The target is a DUF721 domain-containing protein.

Target sequence: MQGMRDLLKKELGRSLQGLSELDRLQAAWPVACGRQLAERARITAFESGTVQIEAEDNVWLAQLLSMRAMLEVELAKIAAVKLSGIHFYLKSFRGDR

Starting nanobody, numbered sequentially along the chain: EVQLLESGGGEVQPGGSLRLSCAASGFTFSKYIMSWYRQAPGKQREWVSTIDSDGKTAYAESVKGRFTISRDNAKNTLYLQMSSLRAEDTAVYYCAKVDIDLDSSGRVEYPEIYWGQGTLVTVKP

All the structures and binding effects described here come from computation, not from measurement.

Round 1 makes the mutations V98->F/Y110->E in the binder's CDR3. V98 rests against target A62, while Y110 has no lasting contact. What does a larger side chain beside that alanine do?

Result: The pair is predicted to be beneficial, and the variant becomes the incumbent, the design on which new mutations are made. F98 still meets target A62, E110 stays clear, and binder Y37 gains a hydrogen bond to target Q63. The ring may fill space left by the small alanine, though the two mutations are not separated.

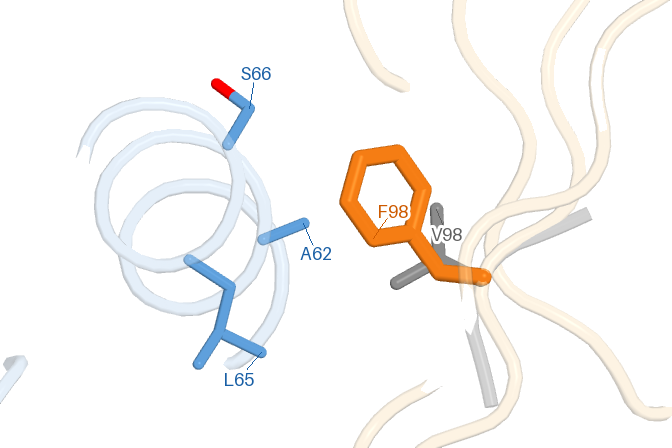
V98->F near target A62, L65 and S66, with the old side chain gray, the new one orange and target residues blue. The close-ups each come from a single predicted structure, whose polar contacts are dashed; the text goes by what most predictions agree on, which may be fewer bonds.

Round 2 tries T50->V/D52->F in CDR2, where both original residues lie against target V59. Does that valine prefer hydrophobic neighbors?

Result: The variant is expected to be a much weaker binder, and the incumbent stays. It cannot be placed reliably on the target, so its contacts are unknown. Phenylalanine may be too bulky here, or the lost polar groups may help shape CDR2.

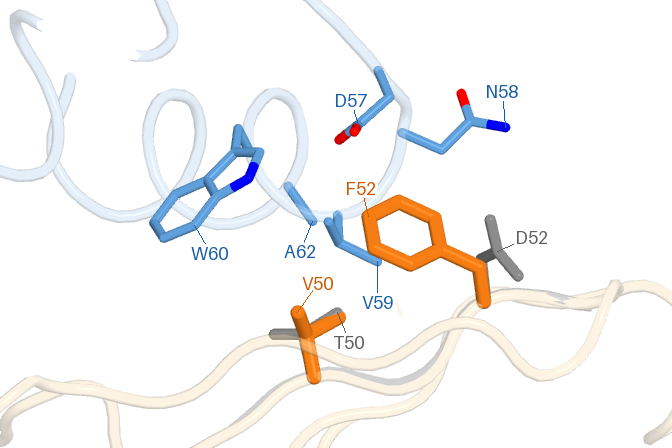
T50->V/D52->F overlaid on the earlier design's pose, with target D57, N58, V59, W60 and A62.

Round 3 brings M34->L/P111->F. M34 in CDR1 has no steady partner on the target, and P111 in CDR3 sits against target L65. How does an aromatic ring fare in place of the proline?

Result: These mutations are predicted to be helpful, and both are carried forward. F111 reaches target R68 as well as L65, L34 makes no lasting contact, and binder L102 leaves target L90. The likely gain is a broad ring covering both the leucine and the arginine, although L34 could contribute indirectly.

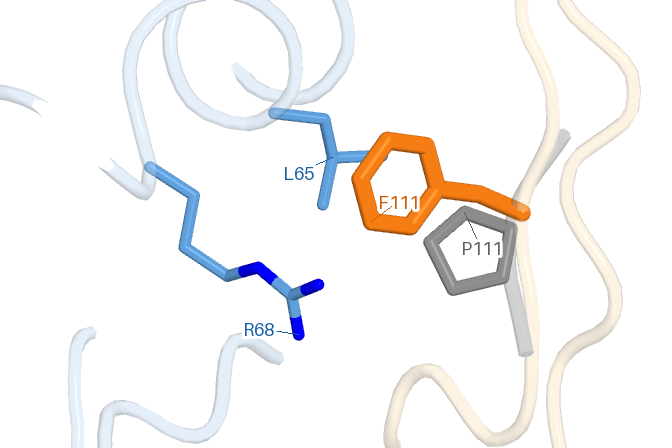
P111->F beside target L65 and R68.

Round 4 tests K31->R/S53->K, in CDR1 and CDR2. Neither original residue touches the target consistently. Can long, positively charged side chains find a partner from here?

Result: The change is predicted to be neutral and is not kept. R31 still has no stable contact, and K53 only grazes target N58. Both positions seem too peripheral for these substitutions to matter.

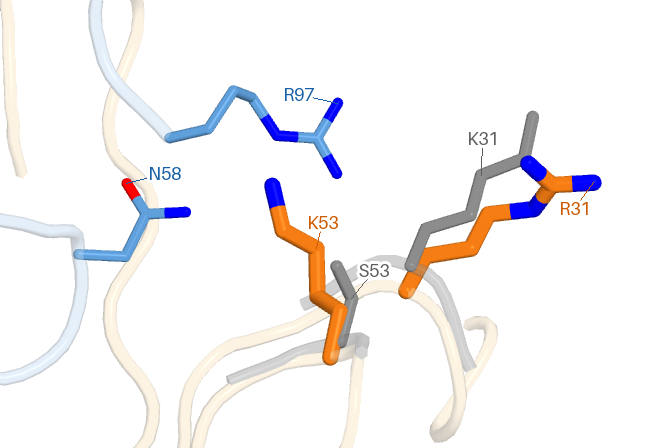
K31->R/S53->K with target N58 and R97.

Round 5 introduces D103->G/S104->E in CDR3, where both residues just brush target F93. What happens when the negative charge moves along by one position and a glycine takes its place?

Result: This design is expected to be a stronger binder and becomes the incumbent. Both new residues still only brush target F93, with E104 also skimming G95, so the contacts do not explain the gain. Glycine might let the loop turn more easily.

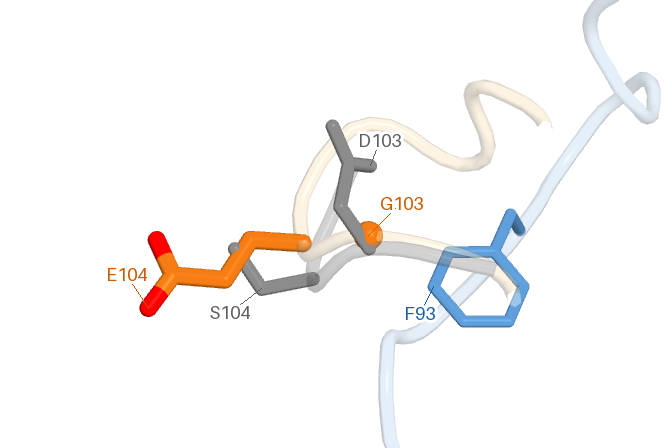
D103->G/S104->E near target F93.

Round 6 makes K56->R/V108->L. K56 in CDR2 forms a salt bridge with target D57. V108 in CDR3 nestles among target L61, L65 and F88, and its backbone hydrogen-bonds to that of F88. How much do two conservative swaps matter?

Result: Together they are predicted to be strongly deleterious, and both are dropped. R56 preserves the salt bridge. L108 keeps the backbone bond but loses target L61, while binder L102 regains target L90. Suspicion falls on position 108, where leucine may be the wrong shape for a site that suits the shorter valine.

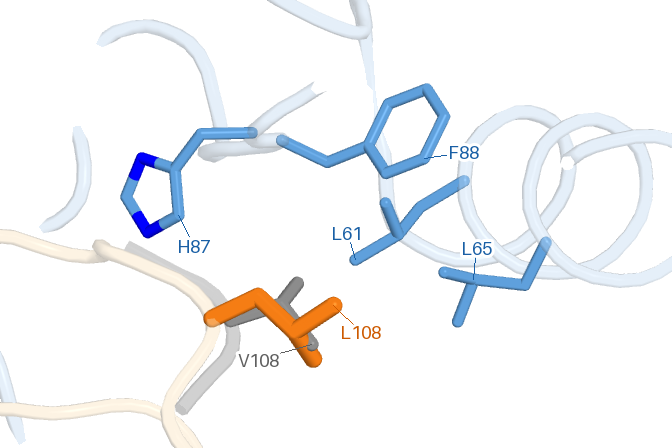
V108->L among target L61, L65, H87 and F88.

Round 7 tries E104->I/G106->S in CDR3. E104 lightly touches target F93 and G95, and G106 shares a backbone hydrogen bond with target L90. What follows when the glutamate turns hydrophobic and the glycine gains a side chain?

Result: A weaker binder is expected, so the incumbent stands. S106 keeps the hydrogen bond and also presses on target L90, but I104 has no steady contact. Binder L102 and R107 lose target F93 and Y89, respectively, which suggests that the loop shifts at its neighbors' expense.

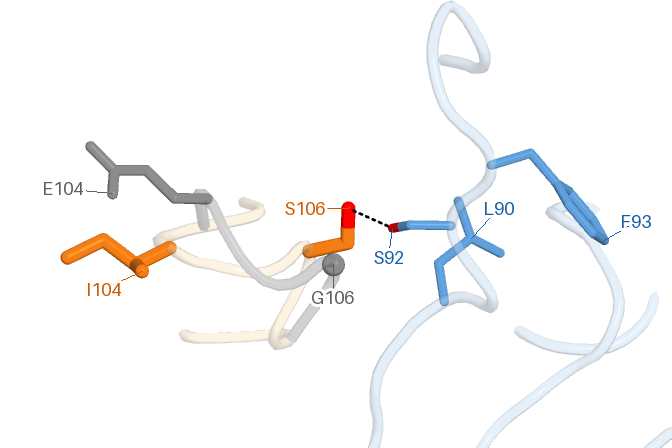
E104->I/G106->S with target L90, S92 and F93.

Round 8 tests G103->I/F111->M in CDR3. G103 grazes target F93, and F111 covers target L65 and R68. How do a branched side chain and a flexible one serve in their places?

Result: The pair is predicted to be harmful and is discarded. M111 holds target L65 but not R68, and I103 makes no lasting contact. Binder R107 loses a hydrogen bond to target H87, although binder I100 and L102 pick up target A62 and L90. Either the missing ring or a stiffer loop could be responsible.

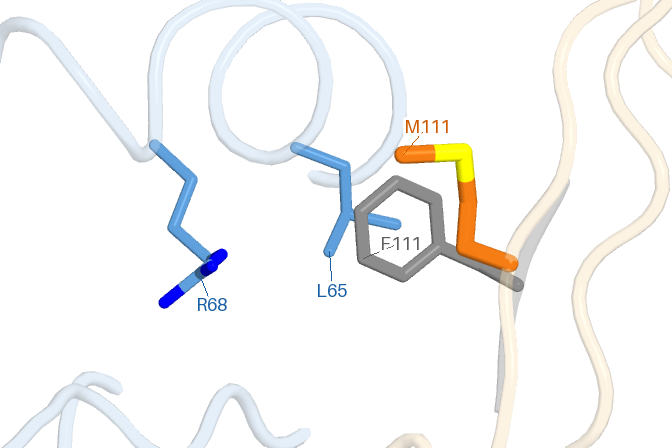
F111->M beside target L65 and R68.

Round 9 restores two starting residues in CDR3 with E104->S/E110->Y. E104 skims target F93 and G95, while E110 has no stable partner. Does the binder depend on these glutamates?

Result: Replacing them is predicted to be harmless, but with no gain the incumbent remains. Neither new residue contacts the target steadily, and binder L102 returns to target L90. This hints that the glutamates were not the main source of the gains in rounds 1 and 5.

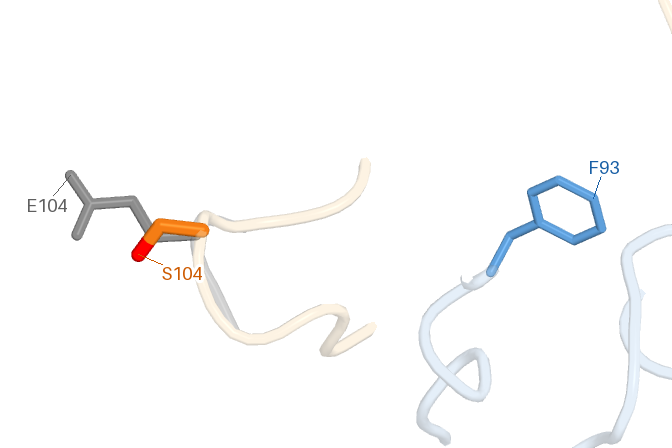
E104->S near target F93.

Round 10 brings S105->F/I113->Q in CDR3. S105 is in slight contact with target Y89 and F93, and I113 leans on target S66. What comes of adding a hydrophobic side chain at one site and removing one at another?

Result: The variant is expected to be a far weaker binder and is rejected. F105 only brushes target Y89, L90 and F93, and Q113 scarcely reaches S66. Binder Y37, R107 and F111 lose their packing against target S66, H87 and R68, respectively, despite new contacts elsewhere in CDR3. The pair appears to unsettle the interface, though the blame cannot be divided.

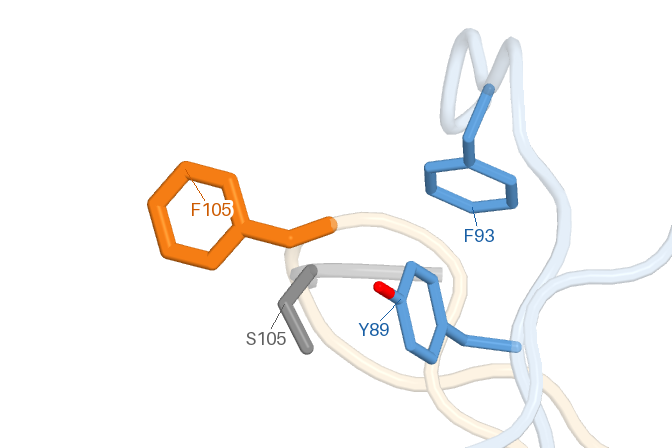
S105->F with target Y89 and F93.

Round 11 makes T57->L/I100->N. T57 in CDR2 grazes target V59, while I100 in CDR3 lies across target L61 and L65. How does the target respond to this redistribution of polar and nonpolar groups?

Result: The mutations are predicted to be very harmful and are not retained. L57 still only grazes target V59, and N100 has no steady contact. Binder I33, D52 and F98 gain contacts that fail to compensate. The probable cause is that polar asparagine cannot replace isoleucine against two greasy leucines.

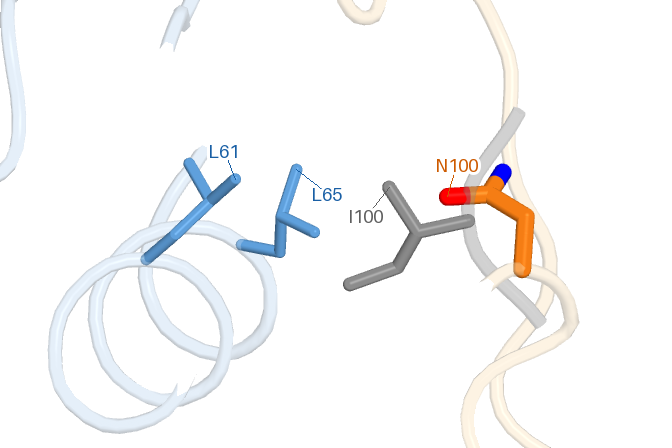
I100->N beside target L61 and L65.

Round 12 tries F98->I/E110->Y in CDR3. In the incumbent, F98 rests on target A62 and S66, and E110 has no lasting contact. Does position 98 need its ring?

Result: The effect is predicted to be neutral, leaving the incumbent in place. I98 only just reaches target A62, and Y110 stays clear. Binder Y37 loses target Q63 and S66, and F111 loses target R68, but binder I100 and L102 gain target A62 and L90. Repacking by these neighbors may offset the losses.

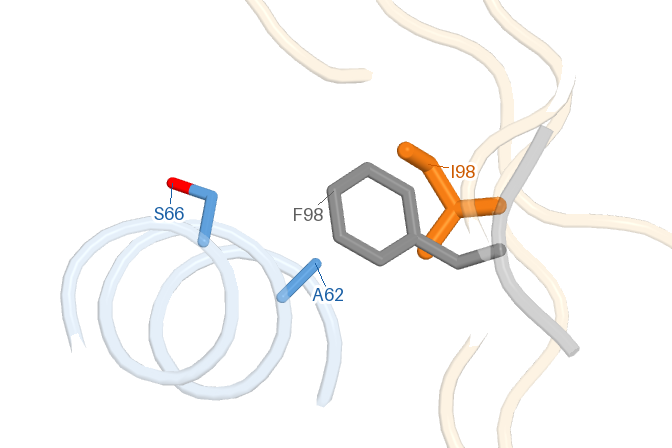
F98->I near target A62 and S66.

Round 13 tests D52->K/G103->A. D52 in CDR2 sits against target V59, and G103 in CDR3 brushes target F93. What do a charge reversal and an extra methyl group do?

Result: This pair is predicted to be deleterious and is set aside. K52 still meets target V59, while A103 has no stable contact. Binder K56 and A58 no longer pack against target D57 and V59, and binder Y37 loses its bond to target Q63, though CDR3 gains some contacts. A second lysine near K56 may disturb CDR2, but A103 could share the blame.

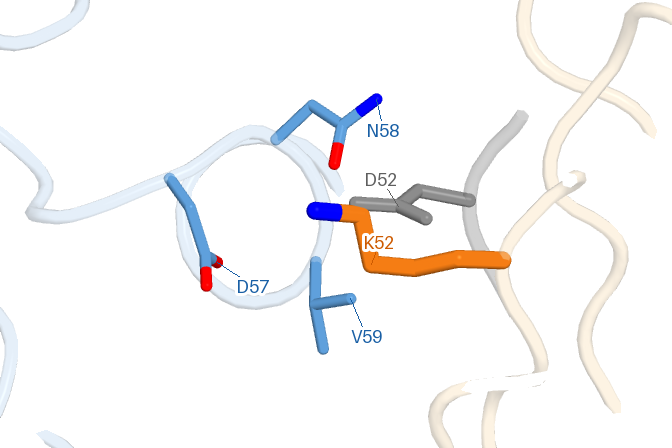
D52->K with target D57, N58 and V59.

Round 14 combines F98->I/G103->D in CDR3. F98 covers target A62 and S66, and G103 lightly touches target F93. What happens when isoleucine at 98 accompanies the original aspartate at 103?

Result: The variant is expected to be about as strong a binder as the incumbent, which stays. I98 skims target A62, and D103 skims target F93. Contacts reshuffle much as in round 12, and binder F111 takes over target S66 from I113. Glycine at 103 thus seems dispensable here, leaving the gain in round 5 without a clear single cause.

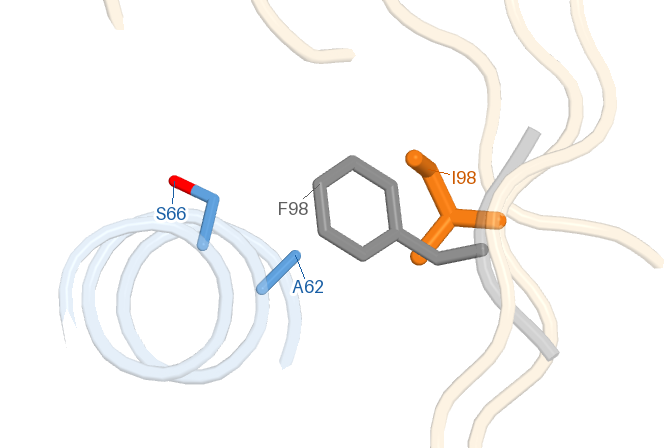
F98->I alongside target A62 and S66.

Round 15 introduces E104->W/V108->Y in CDR3. E104 grazes target F93 and G95, while V108 contacts target L61, L65 and F88 and bonds to the F88 backbone. How do two large aromatic residues fare?

Result: A much weaker binder is expected, and neither mutation is kept. W104 merely brushes target F93. Y108 lies against target L65 and R68, giving up L61, F88 and the backbone bond. Binder I100 also loses target L61, and R107 loses its bond to target H87. As in round 6, a larger residue at 108 probably does not fit.

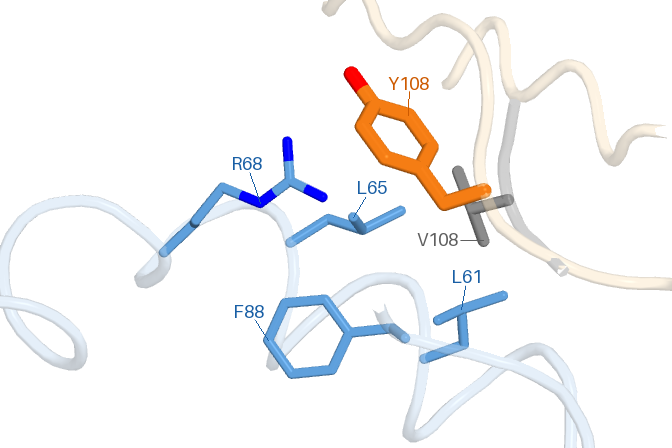
V108->Y among target L61, L65, R68 and F88.

Round 16 makes K56->I/R107->E. K56 in CDR2 pairs with the charge of target D57. R107 in CDR3 lies along target H87 and Y89 and hydrogen-bonds to the histidine. What is the effect of replacing both positive charges?

Result: The change is predicted to be harmful, and the incumbent holds. I56 touches target V59 but cannot form the salt bridge, and E107 only grazes target F88 and Y89. Either loss could account for the outcome.

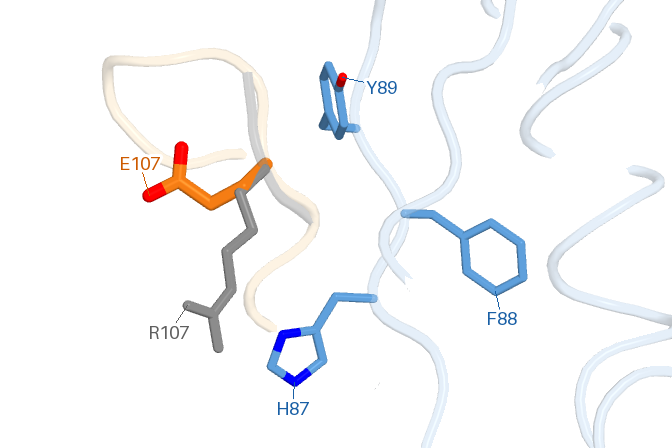
R107->E with target H87, F88 and Y89.

The best design overall is the incumbent from round 5, carrying M34->L/V98->F/D103->G/S104->E/Y110->E/P111->F. It is expected to be a much stronger binder than the starting nanobody, and its interface is modelled with confidence.

Final sequence: EVQLLESGGGEVQPGGSLRLSCAASGFTFSKYILSWYRQAPGKQREWVSTIDSDGKTAYAESVKGRFTISRDNAKNTLYLQMSSLRAEDTAVYYCAKFDIDLGESGRVEEFEIYWGQGTLVTVKP

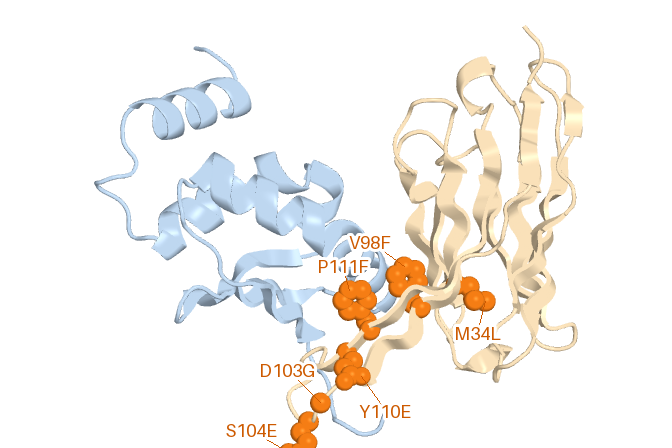
The whole final complex, with the target pale blue, the binder pale orange and side chains that differ from the start as orange spheres.

The predictions favor a binder whose CDR3 lays hydrophobic side chains over the target's helical L61, A62, L65 and S66. That means a compact valine at 108, isoleucines at 100 and 113, and phenylalanine at 111, with phenylalanine or isoleucine at 98. Beside this patch, binder G106 and V108 pair their backbones with target L90 and F88, and R107 lies along target H87 and Y89.

Outside CDR3, they favor a positive residue at 56 facing target D57, and the small, polar T50 and D52 beside target V59. The binder's framework residues Y37, W47 and E61, never varied here, add contacts with target Q36, W60, Q63 and S66.

The predictions disfavor larger residues at binder position 108, polar ones at 100 or 113, bulky ones at 52, a side chain at 106, and removing the positive charges at 56 and 107 together. Each of these warnings is an inference, because every mutation was tested with a partner.